Designing an antibody Fv against a Fictibacillus polyketide cyclase

This site posed a problem of mixed chemistry: an antibody had to cover helices and neighbouring strands where acidic and basic side chains lay among small nonpolar patches. The target was a Fictibacillus protein of the polyketide cyclase / dehydrase and lipid transport family. All structures and binding effects here were computed, and none was measured.

Target sequence: MKSLRTECVLPYPVDVVWKVISDTEKHALWNPQIVSIKGECNKGSSLSVCVRSPVGGGVPFRFKASVKDFDSGKKLAWTGGIPGIMTGYHYWELTGLGDQTRVVQGEVFTGLFTSVLSQKRIDTMRPAYESANTGLEDYLKRHF

Starting Fv: VH: EVQLVESGGGLVQPGGSLRLSCAASGFTFSWFGMTWVRQAPGKGLEWVSVIYTGGSTYYADSVKGRFTISRHNSKNTLFLQMNSLRAEDTAVYYCARNVARTSLKVWGQGTTVTVSS VL: DIQMTQSPSSLSASVGDRVTITCRASQSIRTFLNWYQQKPGKAPKLLIFAATSLDTGAPSRFSGSGSGTDFTLTISSLQPEDFATYYCQQFSGDDTITFGQGTKLEIK

This is the structural model for those sequences.
């Protein structure tokens, strides 16, 4: 129903970028939105995800996520939230461009609560999603 | 709403100093790199300086040694300290928020610096 | 330093025209090239990033192409609001940035 989409191109090969994105337990080291992620990251697996507010401030929020897509070197996605009320489909899509990688990262929101949110209100969360891309690039620069 | 507002421009003599500020709102300032770009009257865009989230700074050759970029994350403010000003530093100065280090997606409206005797 | 040269420096066109602006880098910058639009008295606006990717909110009539040293911005059907100055910008390494000198697009 409502969504956010961000995109960047990183100066690293796709297998390097995938190694970082698929290691979900280390996301807290680079992704400002993530307090912690625990659990095995394979299609159909469950993760325990603790996130910070997408607009800053507030109490961290923990939820159970279901891994919906895990396509090595191409896509990682999971769903989580409060079923029926507010659910997010959070995704990472990678496209290799030789020694570069295009990264698409975003969220699709569903549930009753999303029907009363305007796209303008959803757009206030965009910097939080953009910060994940910035954190990813900074992490890659430090370690590769 | 994401906003950047520059201030501190004005008239200054050659050899003088000026400090520009850029107030940020609507996003978590510490999550992003920040950039200064200038534009002389009737001229094109010229990159001046960048400061990244880890504190690393970089400068155009034309300002290296004279200008210092800095930030105060708890006050959501970017600064440009400009020393030893020259007539060719006369320009509108814009601040911009970087996205993934490489793109300048959000811009302020600019502040004018005039260096003249 | 990487030098960015735009062509033409200015051009005149009519509403509805297909317009092409080029940018050449002095050495390979792979796809690390952005395009900006600037109207008089206004801050620049990002249109295209990474040579080919349309920024959110930019009109679909804008497109970018190229890699390496030669890049093109295309407006498929020029609209009255597209009369502006266009800049390319590189970001390929050393954490520094360079703009092209600009291309002024004027009404014929």
């Amino acid at each position: 129903m409502k969504s956010l989409r961000t995109e960047c191109v990183l100066p690293y090969p796709v297998d390097v970028v995938w190694k970082v994105i698929s290691d979900t337990e280390k996301h807290a080291l680079w992704n400002p939105q993530i307090v912690s992620i625990k659990g095995e990251c394979n299609k159909g697996s469950s993760l325990s995800v603790c996130v910070r507010s997408p607009v800053g401030g507030g109490v961290p929020f923990r939820f159970k996520a279901s891994v919906k897509d895990f396509d090595s070197g191409k896509k990682l996605a999971w769903t989580g939230g409060i079923p029926g009320i507010m659910t997010g489909y959070h995704y990472w899509e990678l496209t290799g461009l030789g020694d570069q990688t295009r990264v698409v990262q975003g969220e699709v929101f569903t549930g009753l609560f999303t029907s009363v949110l305007s796209q303008k209100r959803i757009d206030t969360m965009r910097p939080a999603y953009e910060s994940a891309n910035t954190g990813l690039e900074d992490y890659l620069k430090r370690h590769f | 709403e994401v906003q950047l507002v520059e201030s501190g421009g004005g008239l200054v003599q050659p050899g003088g100093s000026l400090r520009l500020s850029c107030a940020a709102s609507g996003f978590t300032f510490s999550w992003f790199g920040m950039t200064w770009v200038r534009q002389a009257p009737g001229k094109g865009l010229e990159w001046v300086s960048v400061i990244y989230t880890g504190g690393s700074t970089y400068y155009a050759d034309s300002v290296k040694g004279r200008f210092t970029i800095s930030r105060h994350n708890s006050k959501n403010t970017l600064f440009l300290q400009m020393n030893s000003l020259r007539a060719e530093d006369t320009a509108v100065y814009y601040c911009a928020r970087n996205v993934a280090r490489t793109s300048l997606k959000v811009w302020g409206q600019g502040t004018t610096v005039t260096v003249s005797s | 330093d990487i030098q960015m040269t735009q062509s033409p420096s200015s051009l005149s066109a009519s509403v509805g025209d297909r317009v092409t602006i080029t940018c050449r880098a002095s050495q390979s910058i792979r796809t690390f090239l952005n395009w900006y639009q600037q109207k008089p008295g206004k801050a620049p606006k990002l249109l295209i990033f990474a040579a080919t990717s349309l920024d959110t909110g930019a009109p679909s009539r804008f497109s970018g192409s190229g890699s390496g040293t030669d890049f093109t911005l295309t407006i498929s059907s020029l609209q009255p609001e597209d009369f502006a100055t266009y800049y390319c910008q590189q970001f390929s390494g050393d954490d520094t940035i360079t703009f092209g000198q600009g291309t002024k697009l004027e009404i014929k």

Residues were numbered sequentially along each chain, with binder residues marked VH or VL. Each round was compared with the parent sequence, meaning the best design up to then.

Round 1 changed VH tryptophan 31 to serine and VL phenylalanine 91 to tyrosine. The predicted outcome was a large loss of affinity. VH Trp31, in CDR-H1, had rested against target Pro32, Ala128 and Ser131, while VL Phe91 had no stable contact. The variant could not be placed reliably, perhaps because serine offered so little nonpolar surface.

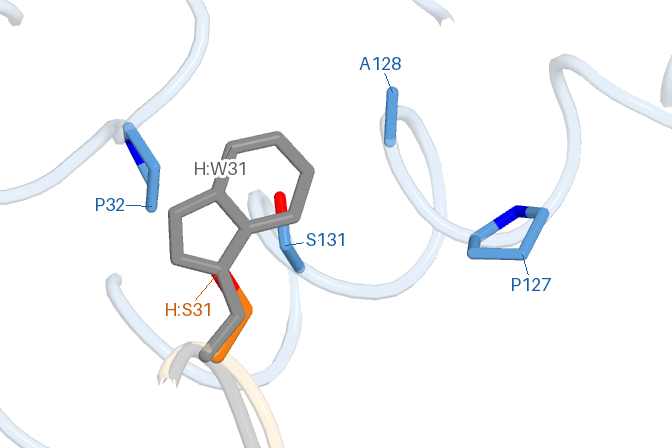
VH tryptophan 31 to serine, overlaid on the parent pose near target Pro32, Ala128 and Ser131, with the old side chain gray, the new one orange and target residues blue. The close-ups each come from a single predicted structure, whose polar contacts are dashed; the text follows the consensus of the predictions, so the two can differ.

Round 2 changed VH tryptophan 31 to leucine and VL phenylalanine 32 to isoleucine. Modeling suggested a steep drop in affinity, with no dependable binding mode. VL Phe32, in CDR-L1, had covered target Pro11 and Gln100. Both replacements stayed hydrophobic, so ring size or shape probably mattered at one position or both.

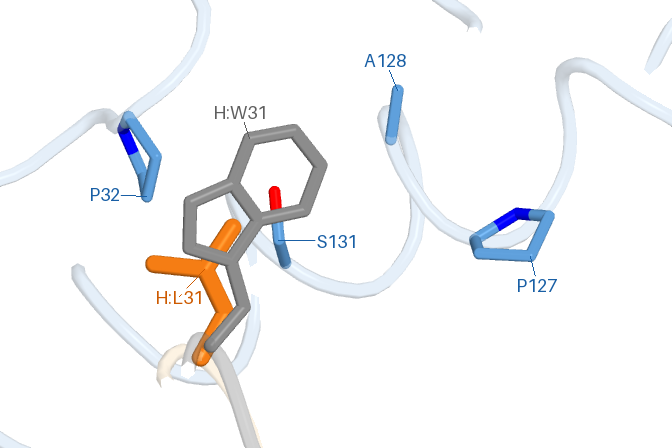
VH tryptophan 31 to leucine, overlaid near target Pro32, Ala128 and Ser131.

With VH threonine 102 to aspartate and VL phenylalanine 49 to valine in round 3, the Fv was expected to bind far worse. VH Thr102 had grazed target Glu137, and the framework residue VL Phe49 had lain against target Glu7. Charge repulsion or lost packing could explain why no convincing complex emerged.

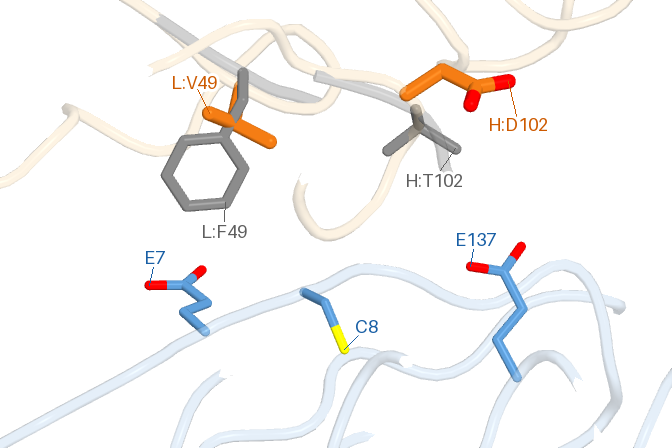
VH threonine 102 to aspartate and VL phenylalanine 49 to valine, overlaid near target Glu7, Cys8 and Glu137.

When round 4 introduced VH arginine 101 to aspartate and VL threonine 31 to asparagine, predicted binding weakened sharply. VH Arg101, in CDR-H3, had lain along target Glu137 and Lys141 and formed a salt bridge with Asp138. VL Thr31 had hydrogen-bonded to target Gln100. The pose became uncertain, possibly because an acid now faced other acids.

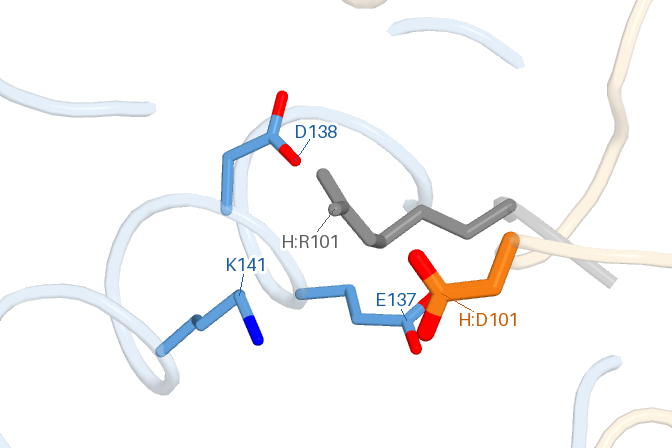
VH arginine 101 to aspartate, overlaid near target Glu137, Asp138 and Lys141.

Round 5 paired VH arginine 101 to methionine with VH lysine 105 to arginine. The prediction was a large affinity loss and no settled pose. Methionine could not form the salt bridge to target Asp138. VH Lys105 had paired with target Glu130 close to Arg126, where a bulkier cation may have fitted poorly.

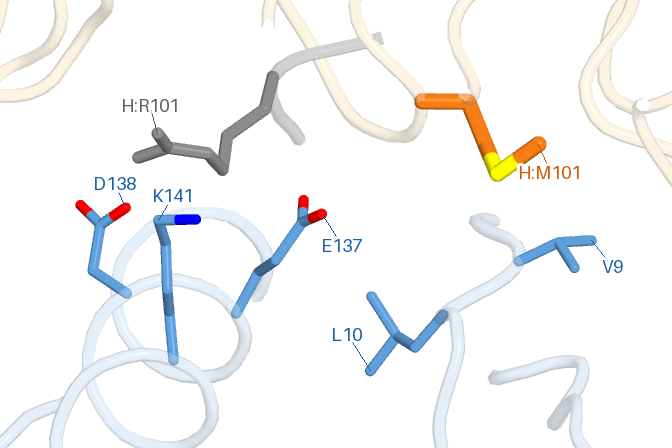
VH arginine 101 to methionine, overlaid near target Glu137, Asp138 and Lys141.

Round 6 changed VH phenylalanine 32 to arginine and VL phenylalanine 49 to tryptophan, and modeling indicated much lower affinity. VH Phe32 had packed against target Pro127, Glu130 and Ser131. With no reliable structure, I could only infer that a long cation there, or a larger ring beside target Glu7, was hard to accommodate.

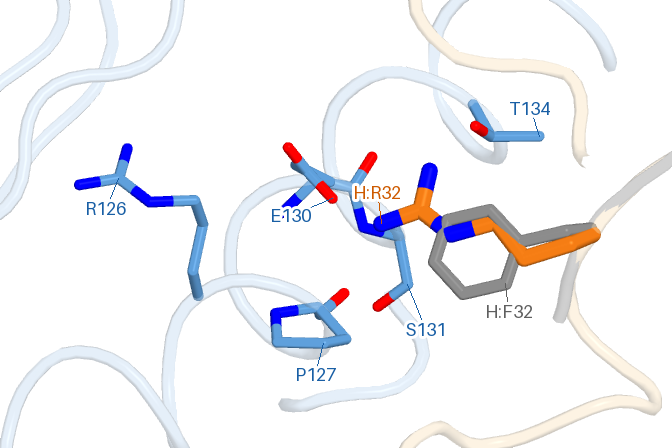
VH phenylalanine 32 to arginine, overlaid near target Pro127, Glu130 and Ser131.

With VH threonine 53 to leucine and VL aspartate 55 to glutamate in round 7, the Fv was expected to bind far better. VH position 53, in CDR-H2, traded a hydrogen bond to target Asp138 for packing against Thr134 and Asp138. VL position 55 made no lasting contact before or after. Leucine seemed the likelier contributor, since burying surface can outweigh an exposed hydrogen bond, but it was not tested alone. Both replacements entered the parent sequence.

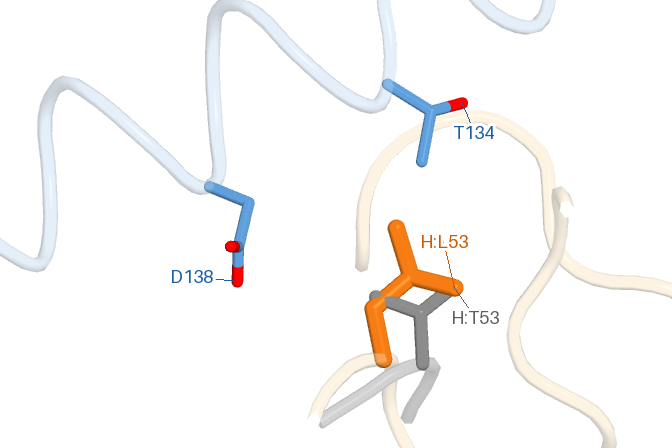
VH threonine 53 to leucine beside target Thr134 and Asp138.

When round 8 brought VH arginine 101 to methionine and VL threonine 56 to glutamate into that parent sequence, computed binding fell steeply. VH Arg101 had held its salt bridge and a backbone hydrogen bond to target Glu137, whereas VL Thr56 had only brushed target Arg126. No clear pose emerged, again suggesting that a long neutral chain could not stand in for arginine.

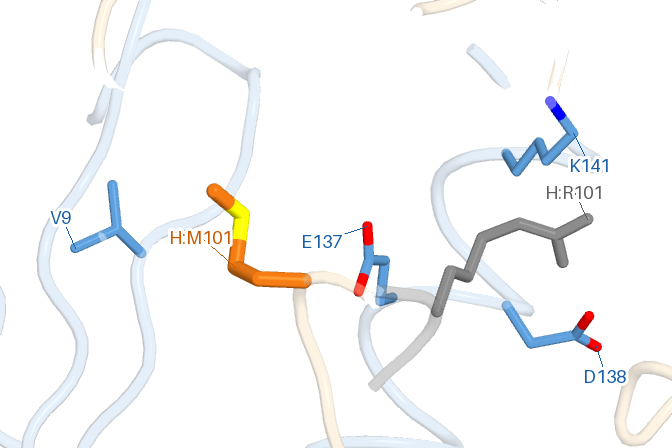
VH arginine 101 to methionine, overlaid near target Val9, Glu137, Asp138 and Lys141.

Round 9 changed VH phenylalanine 32 to asparagine and VH alanine 100 to threonine. The predicted outcome was a gain of affinity. VH Asn32 gave up the ring's packing but hydrogen-bonded to target Ser131. VH Thr100 kept the backbone hydrogen bond to target Thr134 and added packing against Cys8, Asn133 and Glu137. Nearby, VH Val99 reached target Glu130, while VH Trp31 left target Gln33 and Pro127. A closer CDR-H3 fit, the new hydrogen bond or both may have helped. The pair was carried forward.

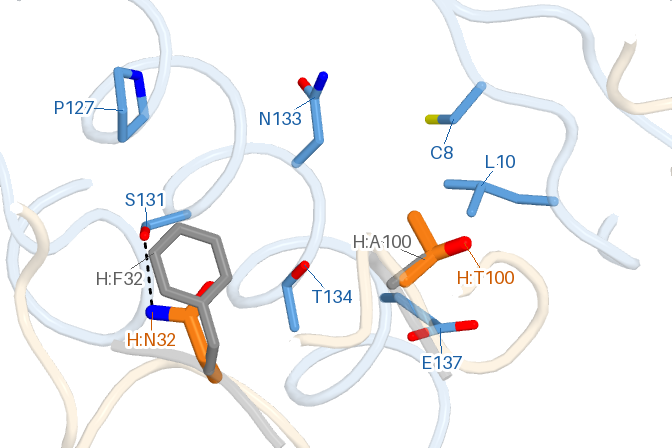
VH alanine 100 to threonine and VH phenylalanine 32 to asparagine, with target Cys8, Ser131, Asn133, Thr134 and Glu137.

Round 10 changed VH asparagine 32 to lysine and VL threonine 52 to leucine. Modeling suggested a large loss of affinity and left the orientation unresolved. VL Thr52 had scarcely reached target Arg102. Lysine may have been too long to preserve the hydrogen bond to target Ser131.

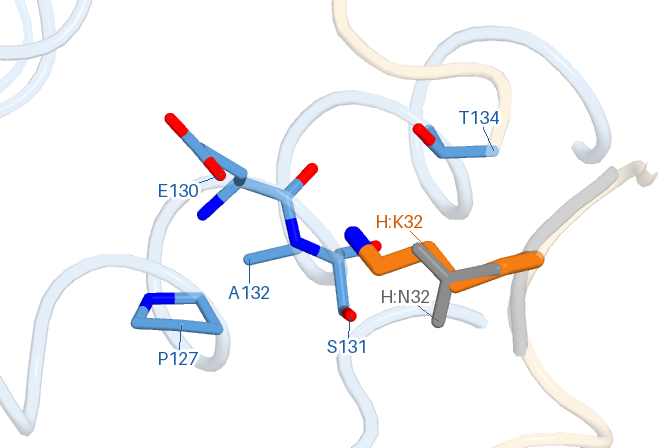
VH asparagine 32 to lysine, overlaid near target Glu130, Ser131 and Thr134.

With VH glycine 26 to leucine and VH arginine 101 to glutamate in round 11, much weaker binding was expected, and no trustworthy complex was found. VH Gly26 had skimmed target Pro127. VH Arg101 no longer bridged to target Asp138 in the parent sequence but still contacted Glu137 and Lys141. Glutamate may have been repelled by the acids, and losing glycine could have strained CDR-H1.

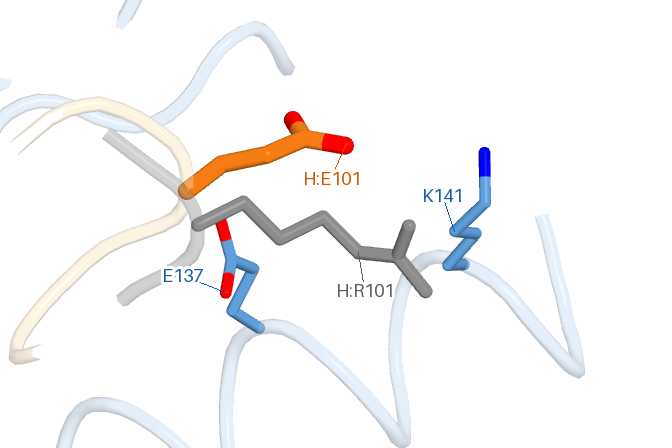
VH arginine 101 to glutamate, overlaid near target Glu137 and Lys141.

When round 12 introduced VH threonine 100 to valine and VL arginine 30 to asparagine, predicted binding weakened. VH Val100 still touched target Cys8 and Asn133 but lost Glu137 and the backbone hydrogen bond to Thr134. VL Asn30 lost the salt bridge to target Asp99 and only grazed Gln100. A new salt bridge from VH Arg101 to target Glu137 apparently did not compensate.

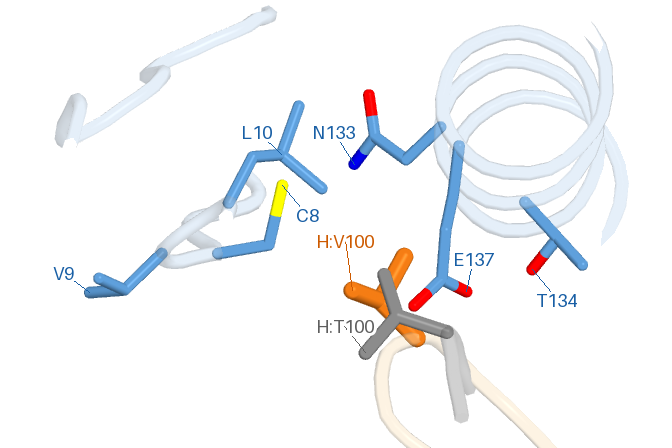
VH threonine 100 to valine among target Cys8, Asn133, Thr134 and Glu137.

Round 13 changed VL phenylalanine 49 to asparagine and VL threonine 56 to tryptophan. The computed result was a large affinity loss. VL Trp56 gained packing against target Asp123 and Arg126, but VL Asn49 lost hold of target Glu7. VH Leu53 also lost its packing, VH Thr100 left target Cys8, and VL Glu55 approached the like-charged target Glu130. The Fv may have shifted at the expense of established contacts.

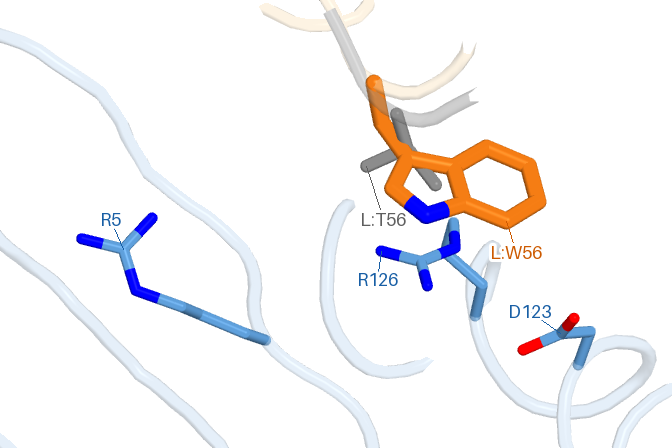
VL threonine 56 to tryptophan near target Arg5, Asp123 and Arg126.

Round 14 changed VH tryptophan 31 to glutamate and VH leucine 53 to threonine. Modeling pointed to far lower affinity, without a credible pose. VH Trp31 had by then settled against target Trp30, Pro32 and Gly135, and VH Leu53 against target Thr134 and Asp138. The polar replacements probably covered those patches poorly.

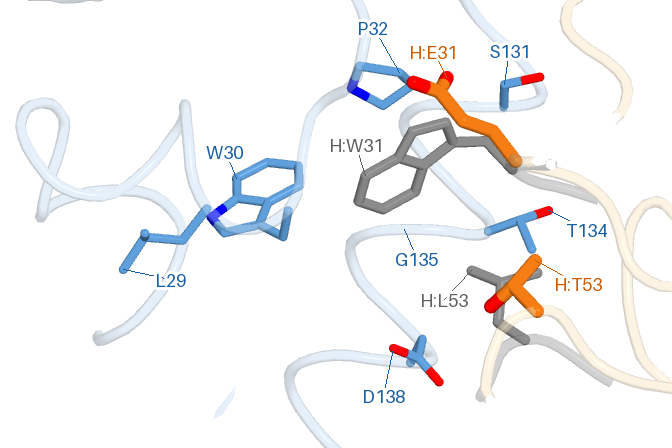
VH tryptophan 31 to glutamate and VH leucine 53 to threonine, overlaid near target Trp30, Pro32, Thr134, Gly135 and Asp138.

The best design came from round 9, carrying VH Asn32, Leu53 and Thr100 with VL Glu55. It had a confidently modelled interface and was predicted to bind far better than the start.

Final Fv: VH: EVQLVESGGGLVQPGGSLRLSCAASGFTFSWNGMTWVRQAPGKGLEWVSVIYLGGSTYYADSVKGRFTISRHNSKNTLFLQMNSLRAEDTAVYYCARNVTRTSLKVWGQGTTVTVSS VL: DIQMTQSPSSLSASVGDRVTITCRASQSIRTFLNWYQQKPGKAPKLLIFAATSLETGAPSRFSGSGSGTDFTLTISSLQPEDFATYYCQQFSGDDTITFGQGTKLEIK

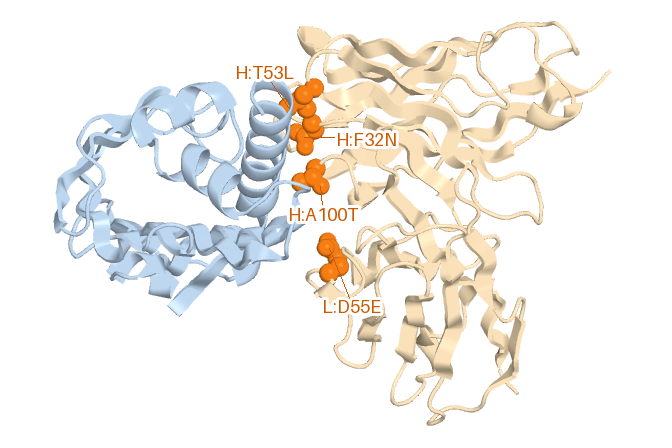
The final complex, with the target pale blue, the binder pale orange and side chains differing from the start as orange spheres.

Overall, the predictions favored a large aromatic at VH 31 beside target Pro32, and an aliphatic side chain at VH 53 over target Thr134 and Asp138. They preferred a compact hydrogen-bonding residue at VH 32 facing target Ser131, threonine at VH 100 near target Cys8 and Asn133, and arginine at VH 101 along target Glu137. Phenylalanines at VL 32 and 49 covered the target stretch from Glu7 to Pro11. Salt bridges completed the modelled interface: VH Arg97 and Lys105 with target Glu130, VL Arg30 with target Asp99, and VL Asp95 with target Lys141.

The predictions disfavored variants that replaced those aromatics, put long cations at VH 32, placed acids at VH 101 or 102, or used methionine at VH 101. Because replacements always came in pairs, each single-position preference remained an inference.